Q: A tryptophan on a helix, with two arginines further along, marks this site on a MoaD/ThiS family protein from Pelomicrobium. The binder is a nanobody, numbered sequentially along its chain.

Target: MTAGRVISVARILYFASLVEALGKSSEEVSVPSAGVPVKWLLARLRARGGPWSVHLRDDRVQVTINKKFVELDETVTDSDDVAIVPTRRE

Starting nanobody: QVQLQESGGGLVQAGGSLRLSCAASGSISSIVETGWYRQAPGKLRELVAAITSSGSTYYADSVKGRFTISRDNAKNTVYLQMNSLKAEDTAVYYCNANTYSGGRYSDYWGQGTQVTVSS

The two are predicted to dock like this:
């Protein structure tokens, strides 16, 4: 019953080498009810600095929403599970 | 803690311009992103534009080319320049700041400022 809330959360899961690099395996982040693009979410995470700015570049990760790989302009909404997976070039 | 003070809303004719301001105070060094959201009656709150502490910007498709977000670091203020306003831009506009410090994410909201575009 999150459809009427002003702000809700999406769950981000970090996979593979990102867990060690970022020091987290998961977190919840606020998203507006109308959603936001994945690329904006990545930009917000990168702005934290340090390993975030290095490892979460658009060309270093792939993203799934609810277990389906998406382009970075795809929309994340509340209740979505977002997985961030490093590319193999790591 | 971060406090946000919005200003610049008002009534404007279609085709006109307004500039919104969001002044931040408090623990502002932890802000990683400042954004403008809007909500019209009966609709969901949507992200309109955002700027990260590193200067990256985002714009919703509905405002791209008409709105510009910018930041004045000396004044700790983020601006939304809104040009070529249309009736569908009528909404309450909210400033939001996202912080990240000590491994902890938080966000803060202003009280909102009404923008009304008459046709």
């Amino acid at each position: 019953m999150t459809a009427g809330r002003v702000i809700s959360v999406a769950r981000i899961l970090y996979f593979a080498s990102l867990v060690e690099a970022l020091g987290k395996s998961s977190e919840e982040v606020s998203v507006p009810s109308a959603g936001v693009p994945v690329k904006w979410l990545l930009a917000r995470l990168r702005a934290r600095g340090g390993p975030w700015s290095v490892h979460l570049r658009d060309d270093r990760v792939q993203v799934t929403i609810n277990k389906k790989f998406v382009e970075l302009d795809e929309t994340v909404t509340d209740s979505d599970d977002v997985a961030i997976v490093p590319t193999r070039r790591e | 803690q971060v406090q946000l003070q919005e200003s610049g809303g008002g009534l404007v004719q279609a085709g006109g311009s307004l500039r919104l301001s969001c002044a931040a105070s408090g623990s502002i060094s932890s802000i990683v992103e400042t954004g403008w959201y809007r909500q019209a009656p009966g609709k969901l709150r949507e992200l309109v534009a955002a700027i990260t502490s590193s200067g990256s910007t985002y714009y919703a498709d509905s405002v791209k080319g008409r709105f510009t977000i910018s930041r004045d670091n000396a004044k700790n203020t983020v601006y939304l320049q809104m040009n070529s306003l249309k009736a569908e831009d009528t909404a309450v506009y909210y400033c939001n700041a996202n912080t990240y410090s000590g491994g902890r994410y938080s966000d803060y909201w202003g009280q909102g400022t009404q923008v009304t575009v008459s046709s």

How do they meet?

A: Every structure and binding verdict here is a prediction from a modelled interface, not a measurement. The binder's E33, A50 and Y58 surround that tryptophan, the target's W40, while CDR3 reaches the target's K24, S30, R44 and R48. Each variant mutates the template, the best binder so far.

Q: Is predicted binding lower or higher after I to T at position 28?

A: Much lower. This CDR1 isoleucine has no lasting target contact, yet the variant finds no reliable pose. The contacts don't explain it.

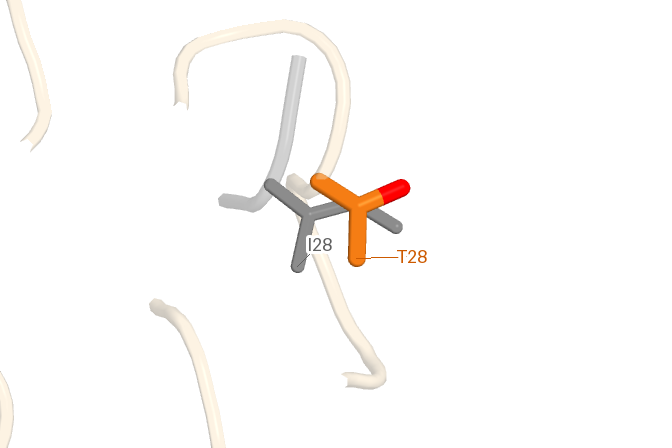
I to T at position 28, with no target residue near enough to draw; close-ups show old side chains gray, new ones orange and target residues blue. Only one of the repeated predictions is pictured each time, with dashes for its possible hydrogen bonds; the text follows the consensus of the predictions, so the two can differ.

Q: Where do S to D at positions 54 and 56, plus R to T at 104, land relative to the template?

A: Below it in predicted binding, with no dependable pose. None of these loop residues holds the target steadily beforehand. The added negative charge might matter, but no mutation is isolated.

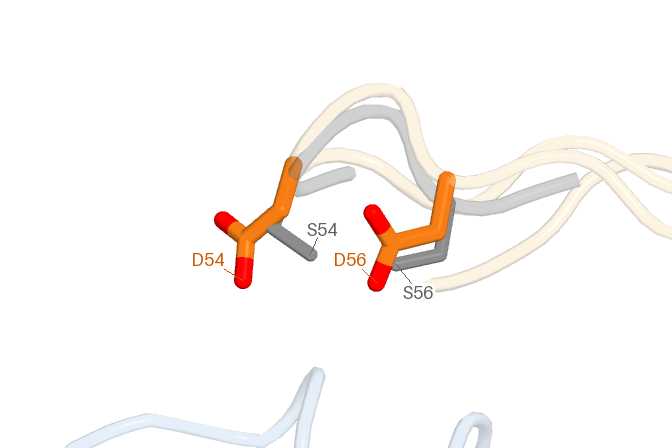
S to D at positions 54 and 56, with no target residue nearby.

Q: Is predicted binding diminished by Y to F at position 105?

A: Yes, greatly. In CDR3, Y105 lies against the target's V29 and S30 and hydrogen-bonds to S30. Phenylalanine keeps the ring without the hydroxyl, and the pose becomes uncertain.

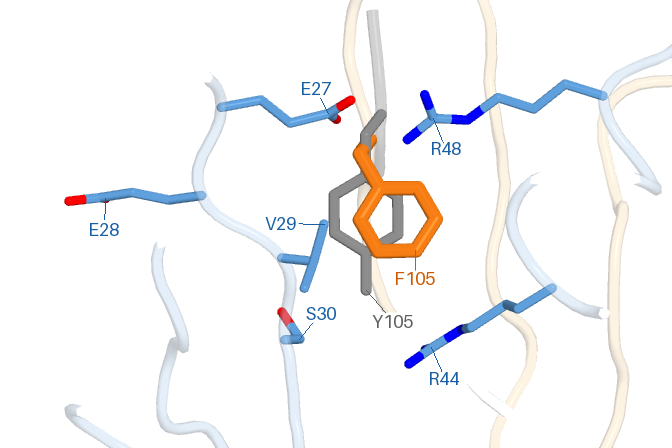
Y to F at position 105, near target V29 and S30.

Q: Do Y to A at position 58, Y to L at 105 and D to E at 107 improve predicted binding?

A: No, a large regression, with no settled pose. Alanine removes a CDR2 ring resting on the target's P37 and W40, while the others alter two hydrogen-bond partners of its S30. Any could be responsible.

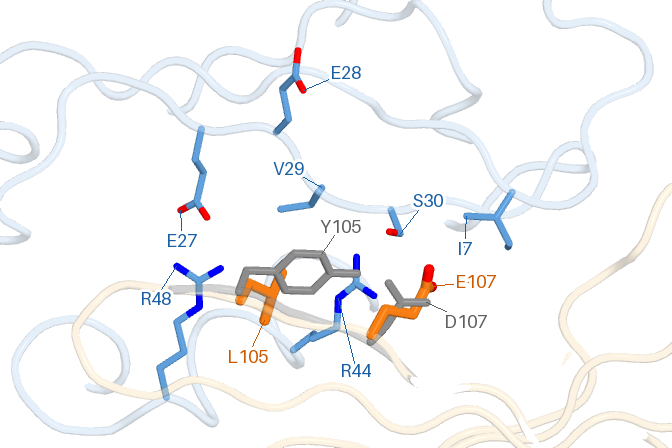
Y to L at 105 and D to E at 107, overlaid on the earlier pose near target V29 and S30.

Q: Is predicted binding lower or higher after S to D at position 53, N to S at 98 and D to R at 107?

A: Far lower. In the template, S53 grazes the target's A47, N98 hydrogen-bonds to its R44, and D107 to its S30. Arginine could be unwelcome near a basic site, but no clear pose emerges to test that.

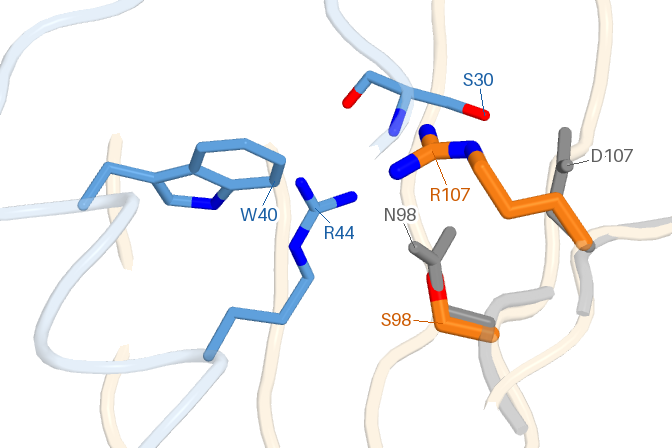
D to R at 107 and N to S at 98, overlaid on the earlier pose near target S30 and R44.

Q: Where does Y to A at position 105 land?

A: Far above the template in predicted binding, and it takes over that role. Alanine gives up the target's V29 and S30 and only brushes R48; the binder's N98 also loses its hydrogen bond to R44. Lost contacts don't explain a gain. Perhaps a small residue lets CDR3 settle better, whereas phenylalanine keeps the bulk without tyrosine's compensating polarity.

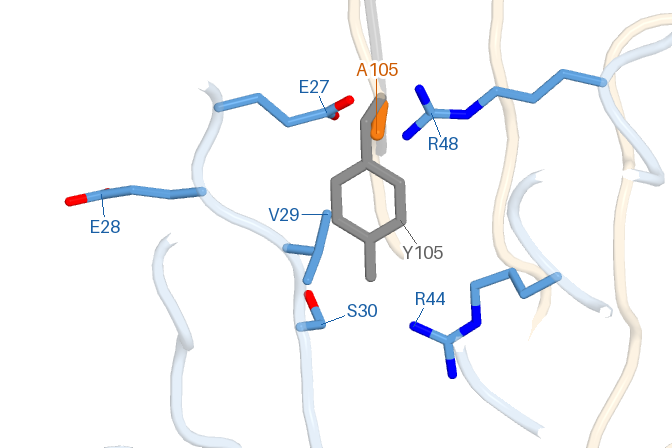
Y to A at position 105, near target V29, S30 and R48.

Q: Is predicted binding diminished by N to S at position 98?

A: Yes. Both residues only skim the target's R44, and the binder's Y100 even gains contact with the target's K24, so the cause is unclear.

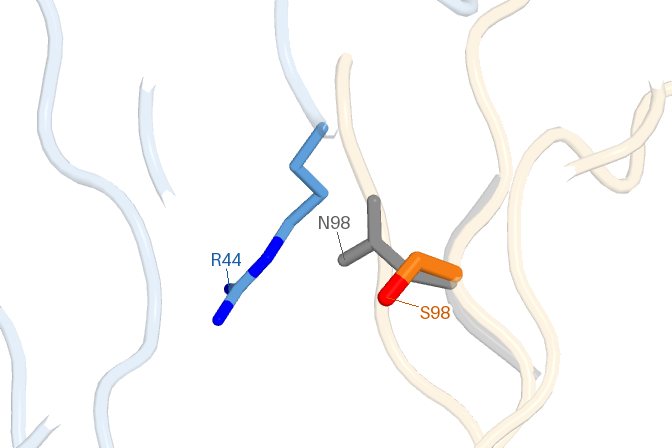
N to S at position 98, beside target R44.

Q: Do A to I at position 50, T to W at 52 and N to Q at 98 improve predicted binding?

A: No, a regression. I50 still meets the target's W40, the new tryptophan adds A43 and R44 to threonine's W40 and A47, and Q98 leans on R44. But the binder's E33 loses its hydrogen bond and packing with W40. The combined bulk may crowd it out.

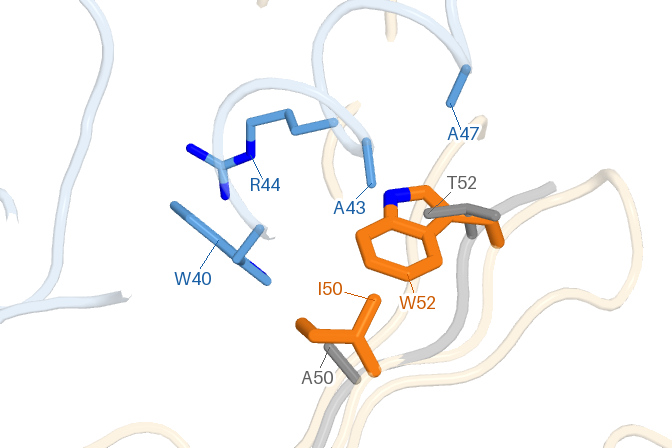
T to W at 52 and A to I at 50, near target W40, A43, R44 and A47.

Q: Is predicted binding lower or higher after I to T at position 28, S to D at 54 and S to T at 56?

A: Essentially the same, so the template stays. T28 remains off the target, D54 just reaches its A47, and position 56 trades a light touch on W40 for one on A43. In this setting, T28 is tolerated.

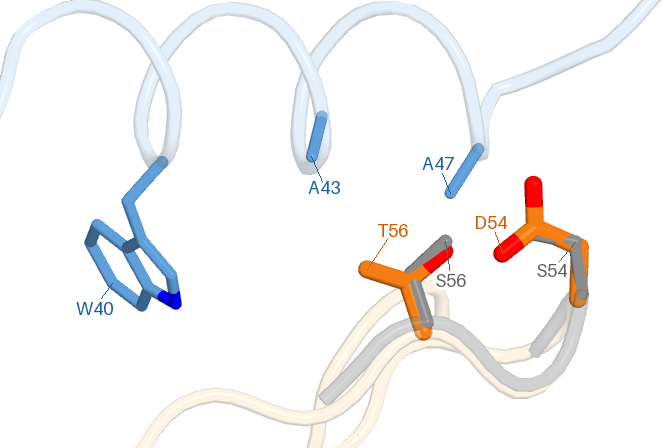
S to T at 56 and S to D at 54, near target W40, A43 and A47.

Q: Where do S to G at position 56, Y to E at 100 and G to S at 103 land?

A: Far below the template in predicted binding, without a trustworthy pose. S56 only grazes the target, but Y100 rests on its R48 and the G103 backbone hydrogen-bonds to its K24. Losing either the ring or glycine's flexibility could unsettle CDR3.

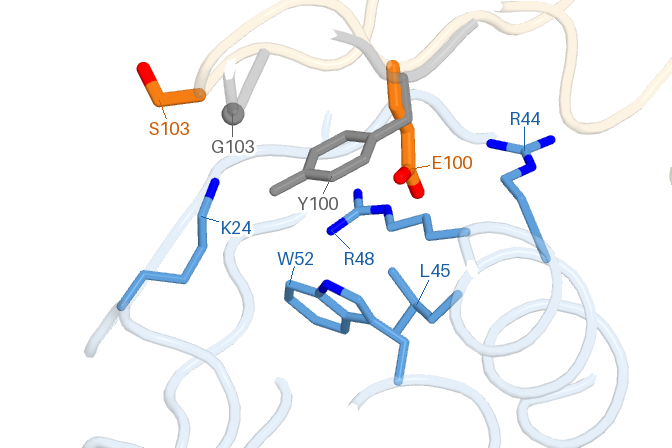
Y to E at 100 and G to S at 103, overlaid on the earlier pose near target K24 and R48.

Q: Is predicted binding diminished by V to L at position 32?

A: Yes, sharply. Both CDR1 residues sit against the target's A47 and R48, but with leucine the binder's T52 loses A47. The longer side chain probably props this snug patch apart.

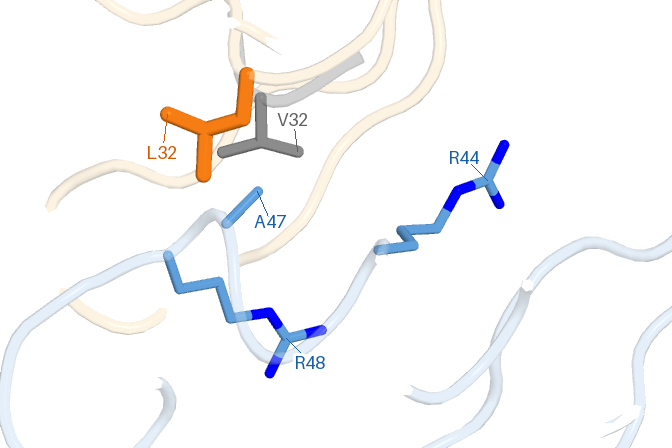
V to L at position 32, beside target A47 and R48.

Q: Does T to R at position 57 improve predicted binding?

A: It is neither better nor worse, and is not kept. Either CDR2 residue lies at the fringe of the target's W40. New contacts from the binder's S56 to W40 and Y100 to K24 bring no net benefit.

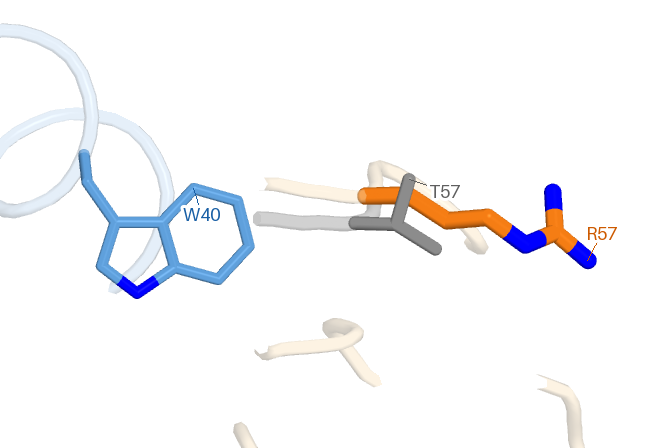
T to R at position 57, near target W40.

Q: Is predicted binding lower or higher after I to T at position 28, S to D at 54 and D to P at 107?

A: Higher, and all three enter the template. T28 stays clear of the target and D54 grazes its A47, while P107 replaces a hydrogen bond to S30 with packing. The binder's L44 and S56 gain the target's A34 and W40 respectively, and its W109 leaves I7. The first two mutations appeared in a neutral variant, which suggests proline helps, perhaps by stiffening CDR3, though it is never tested alone.

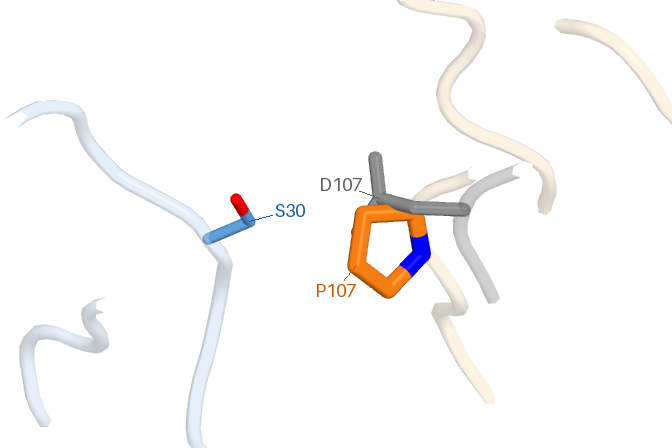
D to P at position 107, beside target S30.

Q: Where does Y to N at position 100 land?

A: Far below the template in predicted binding, with no convincing pose. Y100 now lies against the target's R48 and W52. An aromatic face suits arginine and tryptophan neighbors, and a short amide probably cannot replace it.

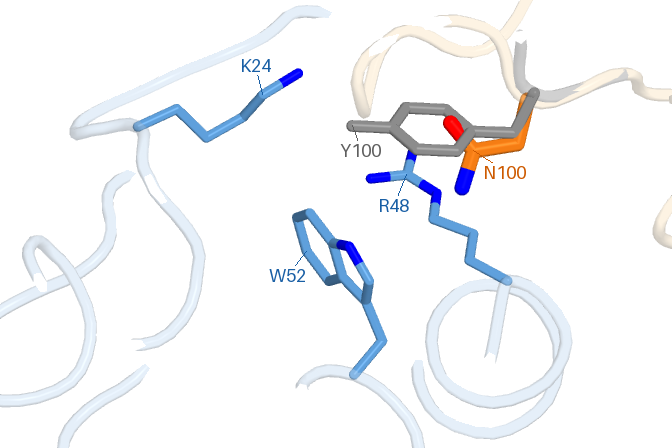
Y to N at position 100, overlaid on the earlier pose near target R48 and W52.

Q: Is predicted binding diminished by V to Y at position 32, E to V at 33 and A to W at 50?

A: No, it is about level, but the binder docks differently. These positions leave the target's W40, R44, A47 and R48, giving up the E33 salt bridge. Y32 now meets the target's L13, F15, K67 and A83, V33 meets F15, and W50 meets F69 and V85. This says little about tolerance at the original site, and the template stays.

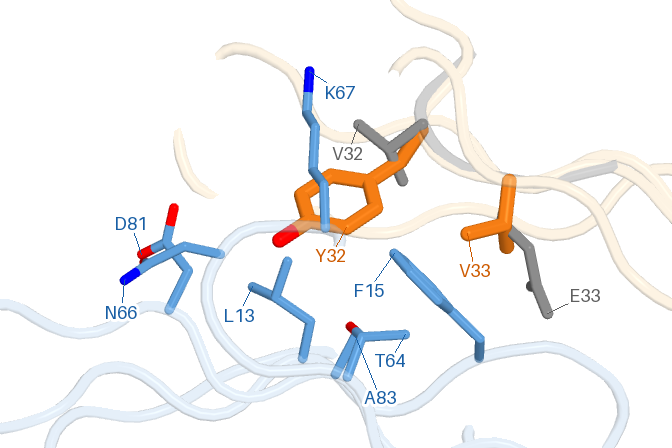
V to Y at 32 and E to V at 33, with the old binder overlaid on the new pose near target L13, F15, K67 and A83.

Q: Does Y to M at position 100 improve predicted binding?

A: No, a large regression. Methionine still reaches the target's R48 and W52, but the pose shifts. Along with the asparagine result, this suggests the flat ring matters beyond simple hydrophobic contact.

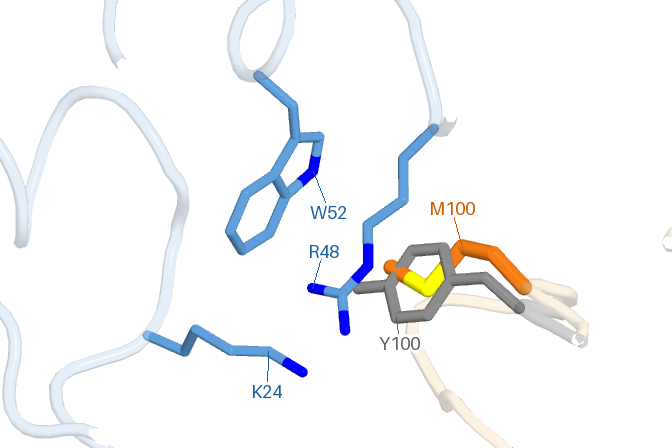
Y to M at position 100, near target R48 and W52.

Q: Which design is best overall?

A: The one with I to T at 28, S to D at 54, Y to A at 105 and D to P at 107. It is predicted to bind far better than the start, through a confidently modelled interface.

Final nanobody: QVQLQESGGGLVQAGGSLRLSCAASGSTSSIVETGWYRQAPGKLRELVAAITSDGSTYYADSVKGRFTISRDNAKNTVYLQMNSLKAEDTAVYYCNANTYSGGRASPYWGQGTQVTVSS

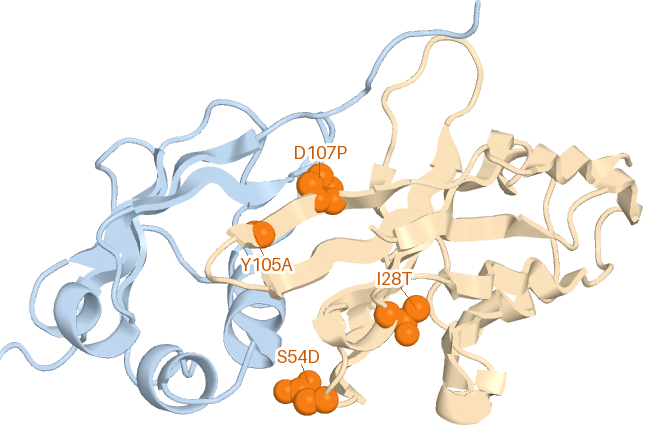
The final complex, target pale blue and binder pale orange, with side chains that differ from the start as orange spheres.

Q: What does this target want from a binder?

A: The predictions favor an acidic E33 that hydrogen-bonds to the target's W40 and forms a salt bridge with R44, with compact A50 and T52 and aromatic Y58 around W40. They favor valine at 32 against the target's A47 and R48, tyrosine at 100 against R48 and W52, and asparagine at 98 beside R44. The binder's G103 backbone holds the target's K24, and framework Y37, L44 and L47 cover its loop from P32 to V36. Small alanine is preferred at 105, and proline probably suits 107. Avoid leucine at 32, phenylalanine at 105, losing the ring at 100, and crowding the target's W40.